The target was a methyltransferase family protein from Chitinophaga.

Target sequence: MTNPFDMDEQQAKDLAAQLGKPQGEDGLKVADHMHVNNGEMSKHAIDVLNISEQDVILEIGPGNGGHAPYAIAKAAGTTYYGIDISATMVAAAKEKNTELIAANRAHFQLGDGITLPYQASFFNKVFTVNTLYFWQDYAQQLAEINRVMQPGGILCIAIRSKSFMEKLPFTKFGFRMFEANDVITLLLENGFTPMHVVKATEEGTTNSGEKFEKDRLLILATPVKGK

Starting minibinder sequence: SKIRAIIEILESLINIVDYADDIQELLKVIYKILKRRGFDEDAKAVREEIEKMDRKDAGKSKARQRKSFKNFLEFLIRKLREIERQ

Every structure and binding effect described here came from prediction, and none was measured.

The first trial changed the binder's tyrosine 19 to phenylalanine and alanine 20 to histidine, and predicted affinity fell. Tyr19, on the first helix, had rested against the target's Val197 and Lys199, while Ala20, in the following loop, only grazed its Asn181. The variant could not be placed reliably, so either the missing hydroxyl or the bulkier loop might have been responsible. The starting design remained the baseline.

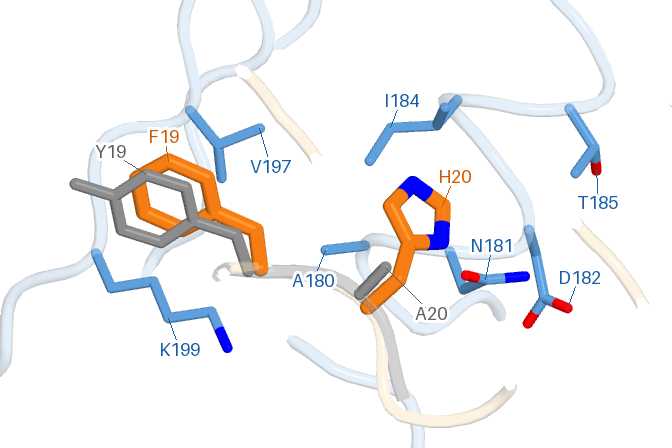
Tyrosine 19 to phenylalanine and alanine 20 to histidine, laid onto the earlier pose near the target's Asn181, Val197 and Lys199, with old side chains gray, new ones orange and target residues blue. The close-ups each come from a single predicted structure, whose polar contacts are dashed; the text goes by what most predictions agree on, which may be fewer bonds.

Next came glutamate 8 to alanine with aspartate 21 to glutamine, a pair the calculation disfavored. The binder's Glu8 had only brushed the target's Thr193, and Asp21 its Asn181. Both swaps removed a negative charge, but such faint contacts hardly explained why the pose became uncertain.

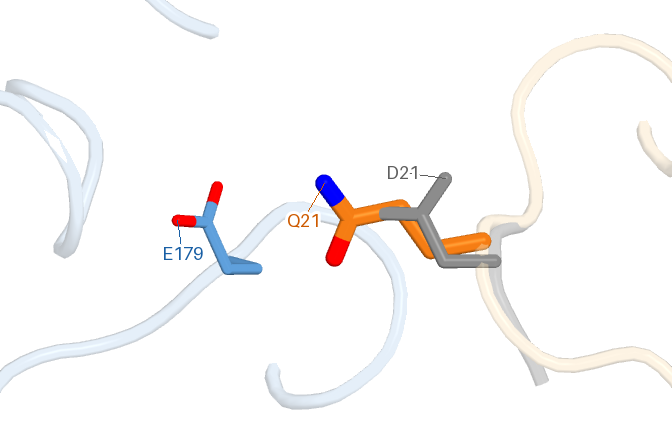
Aspartate 21 to glutamine, with the target's Glu179.

Swapping tyrosine 19 to glutamate and arginine 36 to asparagine was predicted to be harmless, though no gain. Glu19 still leaned on the target's Val197 and made a backbone hydrogen bond to Lys199, while Asn36 gave up a marginal contact with the target's Glu189. Elsewhere, the binder's Ile9 settled against Leu188, Asp21 formed a salt bridge with Lys199, and Asp22 made a backbone hydrogen bond to Asn181. The baseline stayed, but position 19 apparently did not need a ring.

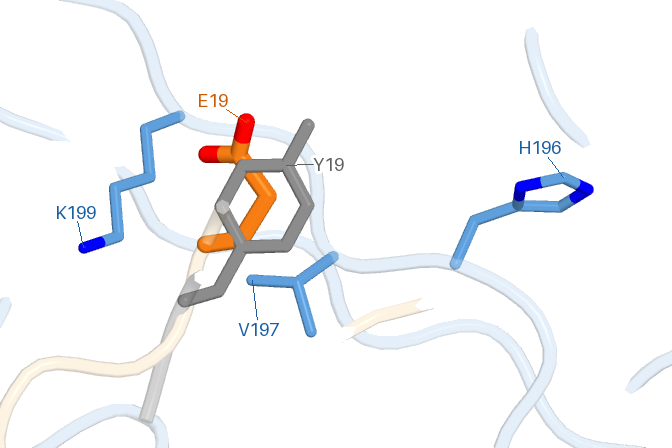
Tyrosine 19 to glutamate, with the target's His196, Val197 and Lys199.

With aspartate 21 to glutamate and aspartate 22 to glutamate, the modelled interaction got much weaker. Both loop residues had lightly touched the target's Asn181, and no dependable pose emerged afterward. Since charge was preserved, the extra length or a changed loop shape was the likelier problem.

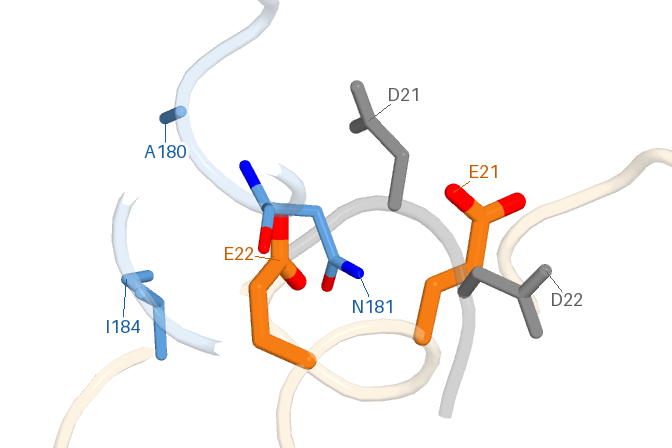
Aspartates 21 and 22 to glutamate, laid onto the earlier pose near the target's Ala180, Asn181 and Ile184.

The fifth trial paired aspartate 22 to asparagine with leucine 26 to glutamate, and the predicted effect was strongly negative. Asp22 had skimmed the target's Asn181, and Leu26, on the binder's second helix, its Asn181, Ile184 and Thr185. The variant's placement was unclear. A charge beside the greasy Ile184 could have been costly, although the loop swap might have contributed too.

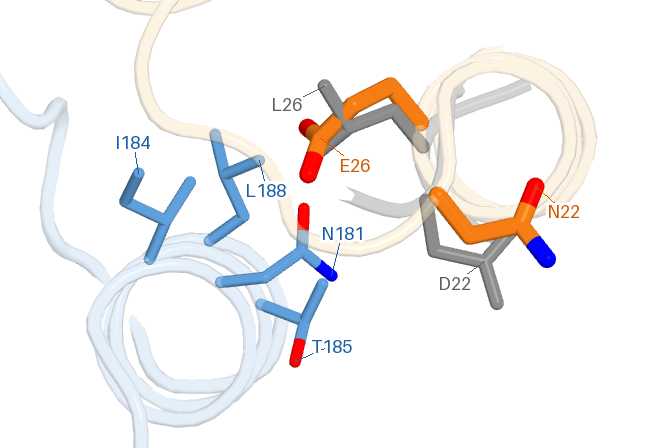
Aspartate 22 to asparagine and leucine 26 to glutamate, laid onto the earlier pose near the target's Asn181, Ile184 and Thr185.

Predicted affinity also fell with isoleucine 9 to asparagine and isoleucine 33 to phenylalanine. Ile33 had sat against the target's Leu188, with Ile9 at the fringe of that leucine and Thr193. No trustworthy pose remained, perhaps because this hydrophobic spot tolerated a polar amide or a large ring poorly.

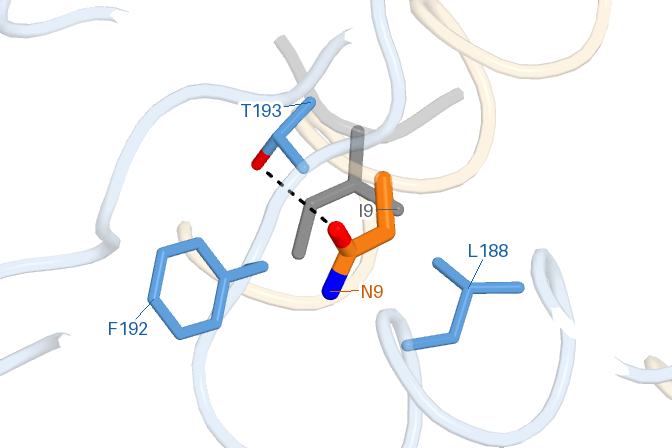
Isoleucine 9 to asparagine, with the target's Leu188, Phe192 and Thr193.

The combination of isoleucine 16 to valine and valine 29 to asparagine was predicted to be harmful. Ile16 had nestled among the target's Ile184, Pro194 and His196, and Val29 against its Thr185 and Leu188. Shortening one and making the other polar plausibly eroded the hydrophobic contact, though the model gave no firm pose to check.

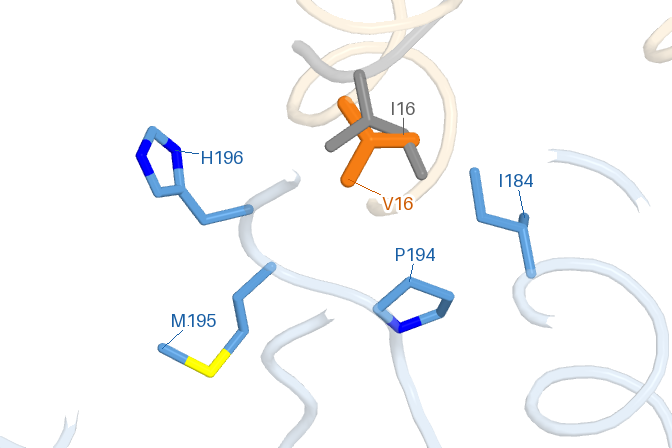
Isoleucine 16 to valine, with the target's Ile184, Pro194 and His196.

The calculation heavily disfavored leucine 13 to serine together with aspartate 22 to glutamate. Leu13 had pressed on the target's Leu188, which a small, polar serine would cover poorly. The pose was again unresolved, and because Glu22, replacing a residue at the edge of the target's Asn181, had already featured in a large loss, serine could not take all the blame.

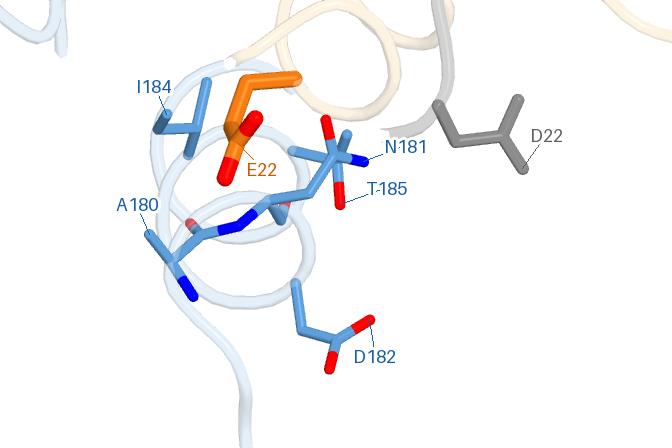
Aspartate 22 to glutamate, laid onto the earlier pose near the target's Asn181, Asp182 and Thr185.

Changing serine 12 to valine and isoleucine 33 to leucine made predicted affinity fall sharply. Ser12 had hydrogen-bonded to the backbone of the target's Pro194, which valine's side chain could not do, and leucine offered a different shape to the target's Leu188. Without a credible pose, neither explanation could be singled out.

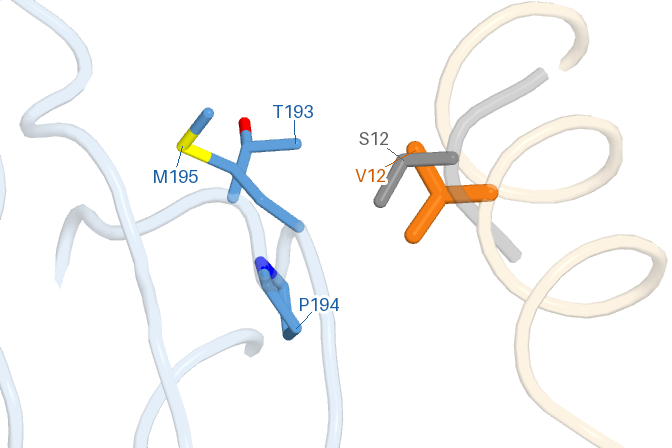
Serine 12 to valine, with the target's Thr193, Pro194 and Met195.

The tenth trial was a single swap, aspartate 42 to glutamate, and the modelled interaction got stronger. Neither side chain, on the binder's third helix, made lasting contact with the target. Yet the binder's Ile9 now rested on Thr193 and Asp22 gained a backbone hydrogen bond to Asn181, while Ser12 lost its bond to Pro194. Glutamate generally suits helices better than aspartate, so the benefit may have come through the fold. This became the baseline.

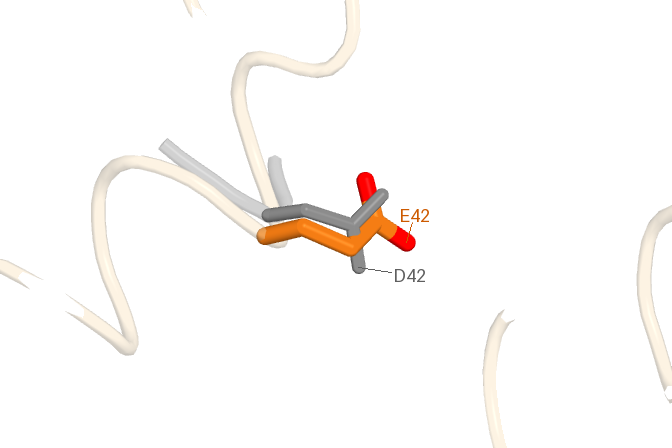
Aspartate 42 to glutamate, with no target residue close enough to draw.

For alanine 20 to asparagine with glutamate 25 to aspartate, the predicted effect was severely negative. Ala20 had barely reached the target's Asn181, and Glu25 its Asn181 and Thr185. Those contacts did little to explain the loss of a reliable pose, though aspartate might have unsettled the binder's second helix.

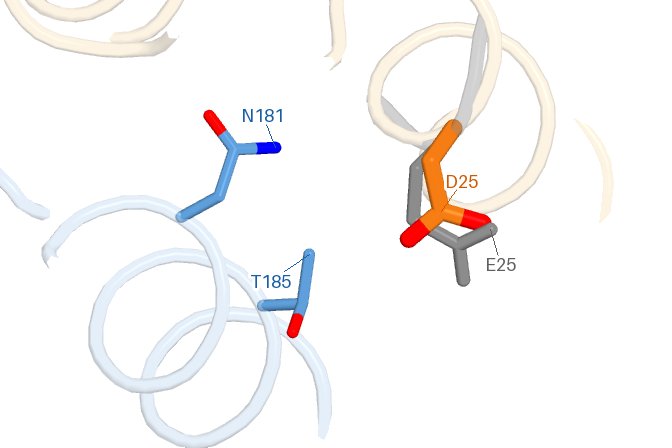
Glutamate 25 to aspartate, laid onto the earlier pose near the target's Asn181 and Thr185.

Then tyrosine 19 to alanine and alanine 20 to threonine were tried, and the calculation favored them. Ala19 still met the target's Val197, suggesting that a methyl group sufficed there, and Thr20 grazed Asn181 as alanine had. The binder's Ile16 lost its packing on Pro194, Val29 its packing on Thr185, and Lys32 its salt bridge with Glu189. The contacts therefore did not account for the gain, but both swaps were carried forward.

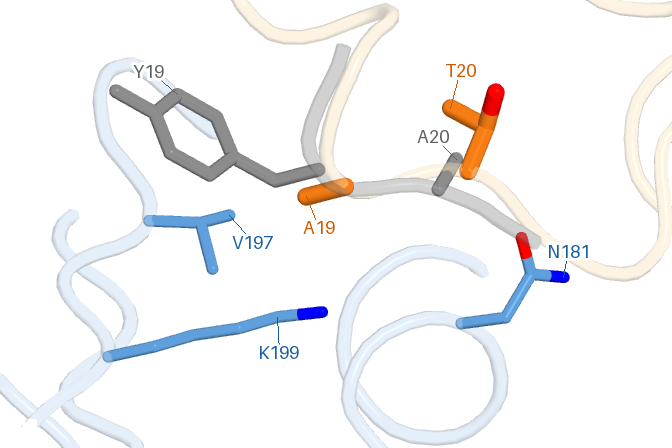
Tyrosine 19 to alanine and alanine 20 to threonine, with the target's Asn181, Val197 and Lys199.

Predicted affinity rose with alanine 5 to glutamine and aspartate 21 to serine. Ala5 had made no stable contact, whereas the longer, polar Gln5 hydrogen-bonded to the backbone of the target's Lys225. Ser21 kept the backbone hydrogen bond to Asn181 that Asp21 had by then acquired, and the binder's Ile16 returned to Pro194. The new bond was a plausible contributor, though never tested alone. Both swaps joined the baseline.

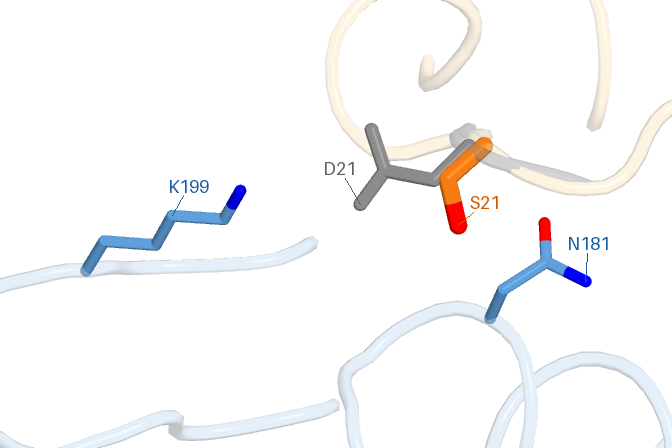
Aspartate 21 to serine, with the target's Asn181 and Lys199.

The pairing of serine 12 to arginine and alanine 19 to phenylalanine was predicted to be very harmful. The binder adopted a different pose. Where Ser12 had skirted the target's Thr193, Pro194 and Met195, Arg12 hydrogen-bonded to the backbone of Leu188 and lay against Val224. Phe19 lost alanine's contact with Val197 and merely brushed Met195. The added bulk may have been incompatible with the earlier arrangement.

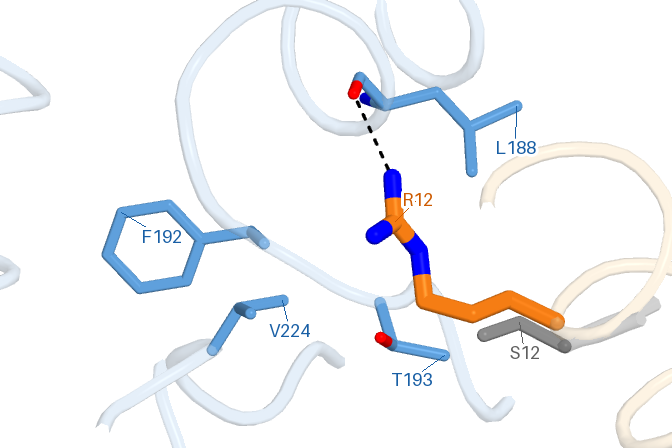
Serine 12 to arginine, with the old binder laid onto the new pose near the target's Leu188, Thr193 and Val224.

With aspartate 22 to glutamate and glutamate 25 to tyrosine, the modelled interaction got far weaker. Glu22 retained the backbone hydrogen bond to the target's Asn181, but the binder's Ser21 lost its own. Tyr25 only skimmed Asn181 and Thr185, where Glu25 had skimmed Thr185 alone, and the binder's Val29 regained its packing on Thr185. A disturbed loop might have outweighed that recovery.

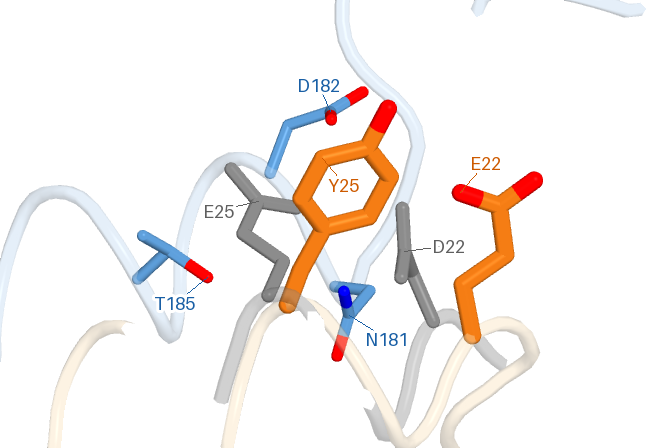
Aspartate 22 to glutamate and glutamate 25 to tyrosine, with the target's Asn181, Asp182 and Thr185.

Swapping leucine 26 to isoleucine and asparagine 71 to arginine was predicted to be helpful. Leu26 had by now been resting on the target's Asn181, and Ile26 engaged Ile184 as well. Position 71, on the binder's fourth helix, had no persistent target contact either way. A better hydrophobic fit was the natural inference, though an indirect effect of arginine remained possible. This pair was kept.

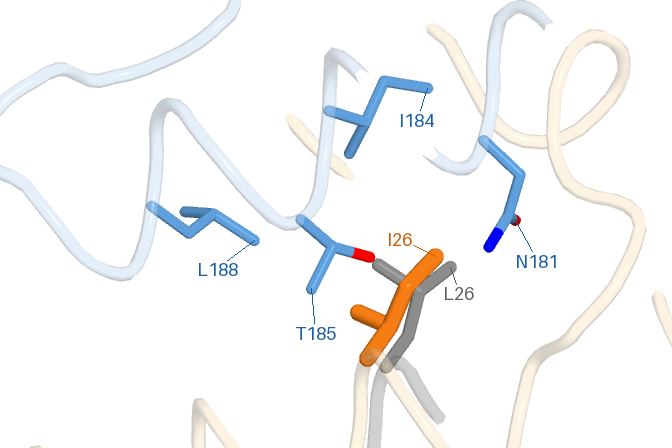
Leucine 26 to isoleucine, with the target's Asn181, Ile184, Thr185 and Leu188.

In the seventeenth trial, lysine 2 to proline and valine 46 to alanine left predicted affinity essentially unchanged. Neither position, on the binder's first and third helices, engaged the target consistently before or after, which fitted the neutral result. The baseline stood.

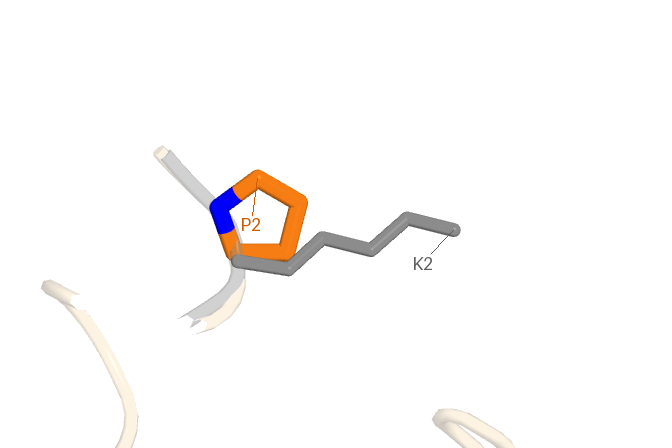
Lysine 2 to proline, with no target residue close enough to draw.

The best design was therefore that of the sixteenth trial, carrying Gln5, Ala19, Thr20, Ser21, Ile26, Glu42 and Arg71. Its modelled interaction was far stronger than the starting design's, and its interface was predicted with confidence.

Final sequence: SKIRQIIEILESLINIVDATSDIQEILKVIYKILKRRGFDEEAKAVREEIEKMDRKDAGKSKARQRKSFKRFLEFLIRKLREIERQ

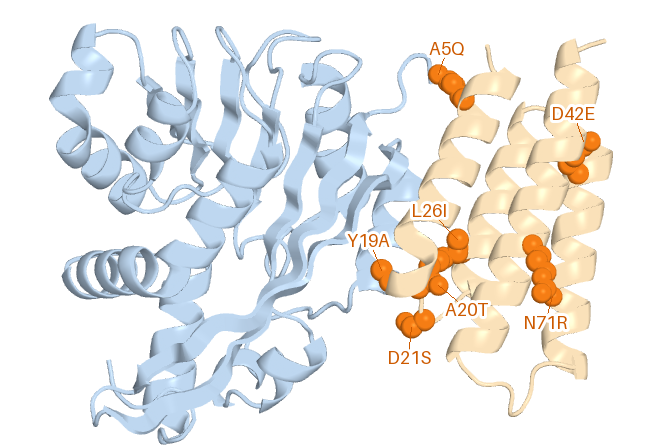
The final complex, with the target pale blue, the binder pale orange and side chains that differ from the start as orange spheres.

So what did this target want? The predictions favored aliphatic side chains across its helix and neighboring strand. The binder's Leu13 and Val29 covered the target's Leu188, with Val29 also meeting Glu189. Ile16 lay against Ile184, Pro194, His196 and Val197, Ile26 against Asn181 and Ile184, and Ile9 against Thr193, while a small Ala19 sufficed at Val197. Around this patch, the predictions favored a polar Gln5 reaching the backbone of the target's Lys225, and short loop residues, Ser21 and Asp22, making backbone hydrogen bonds to its Asn181. Away from the interface, they preferred glutamate to aspartate at binder position 42.

They argued against polar side chains at binder positions 9, 13, 26 and 29, longer ones at 21 and 22, phenylalanine at 19, and replacing Ser12, Ile16, Asp22, Glu25 or Ile33. Each of those warnings came from paired swaps, so it applied more firmly to the combinations tried than to any single residue.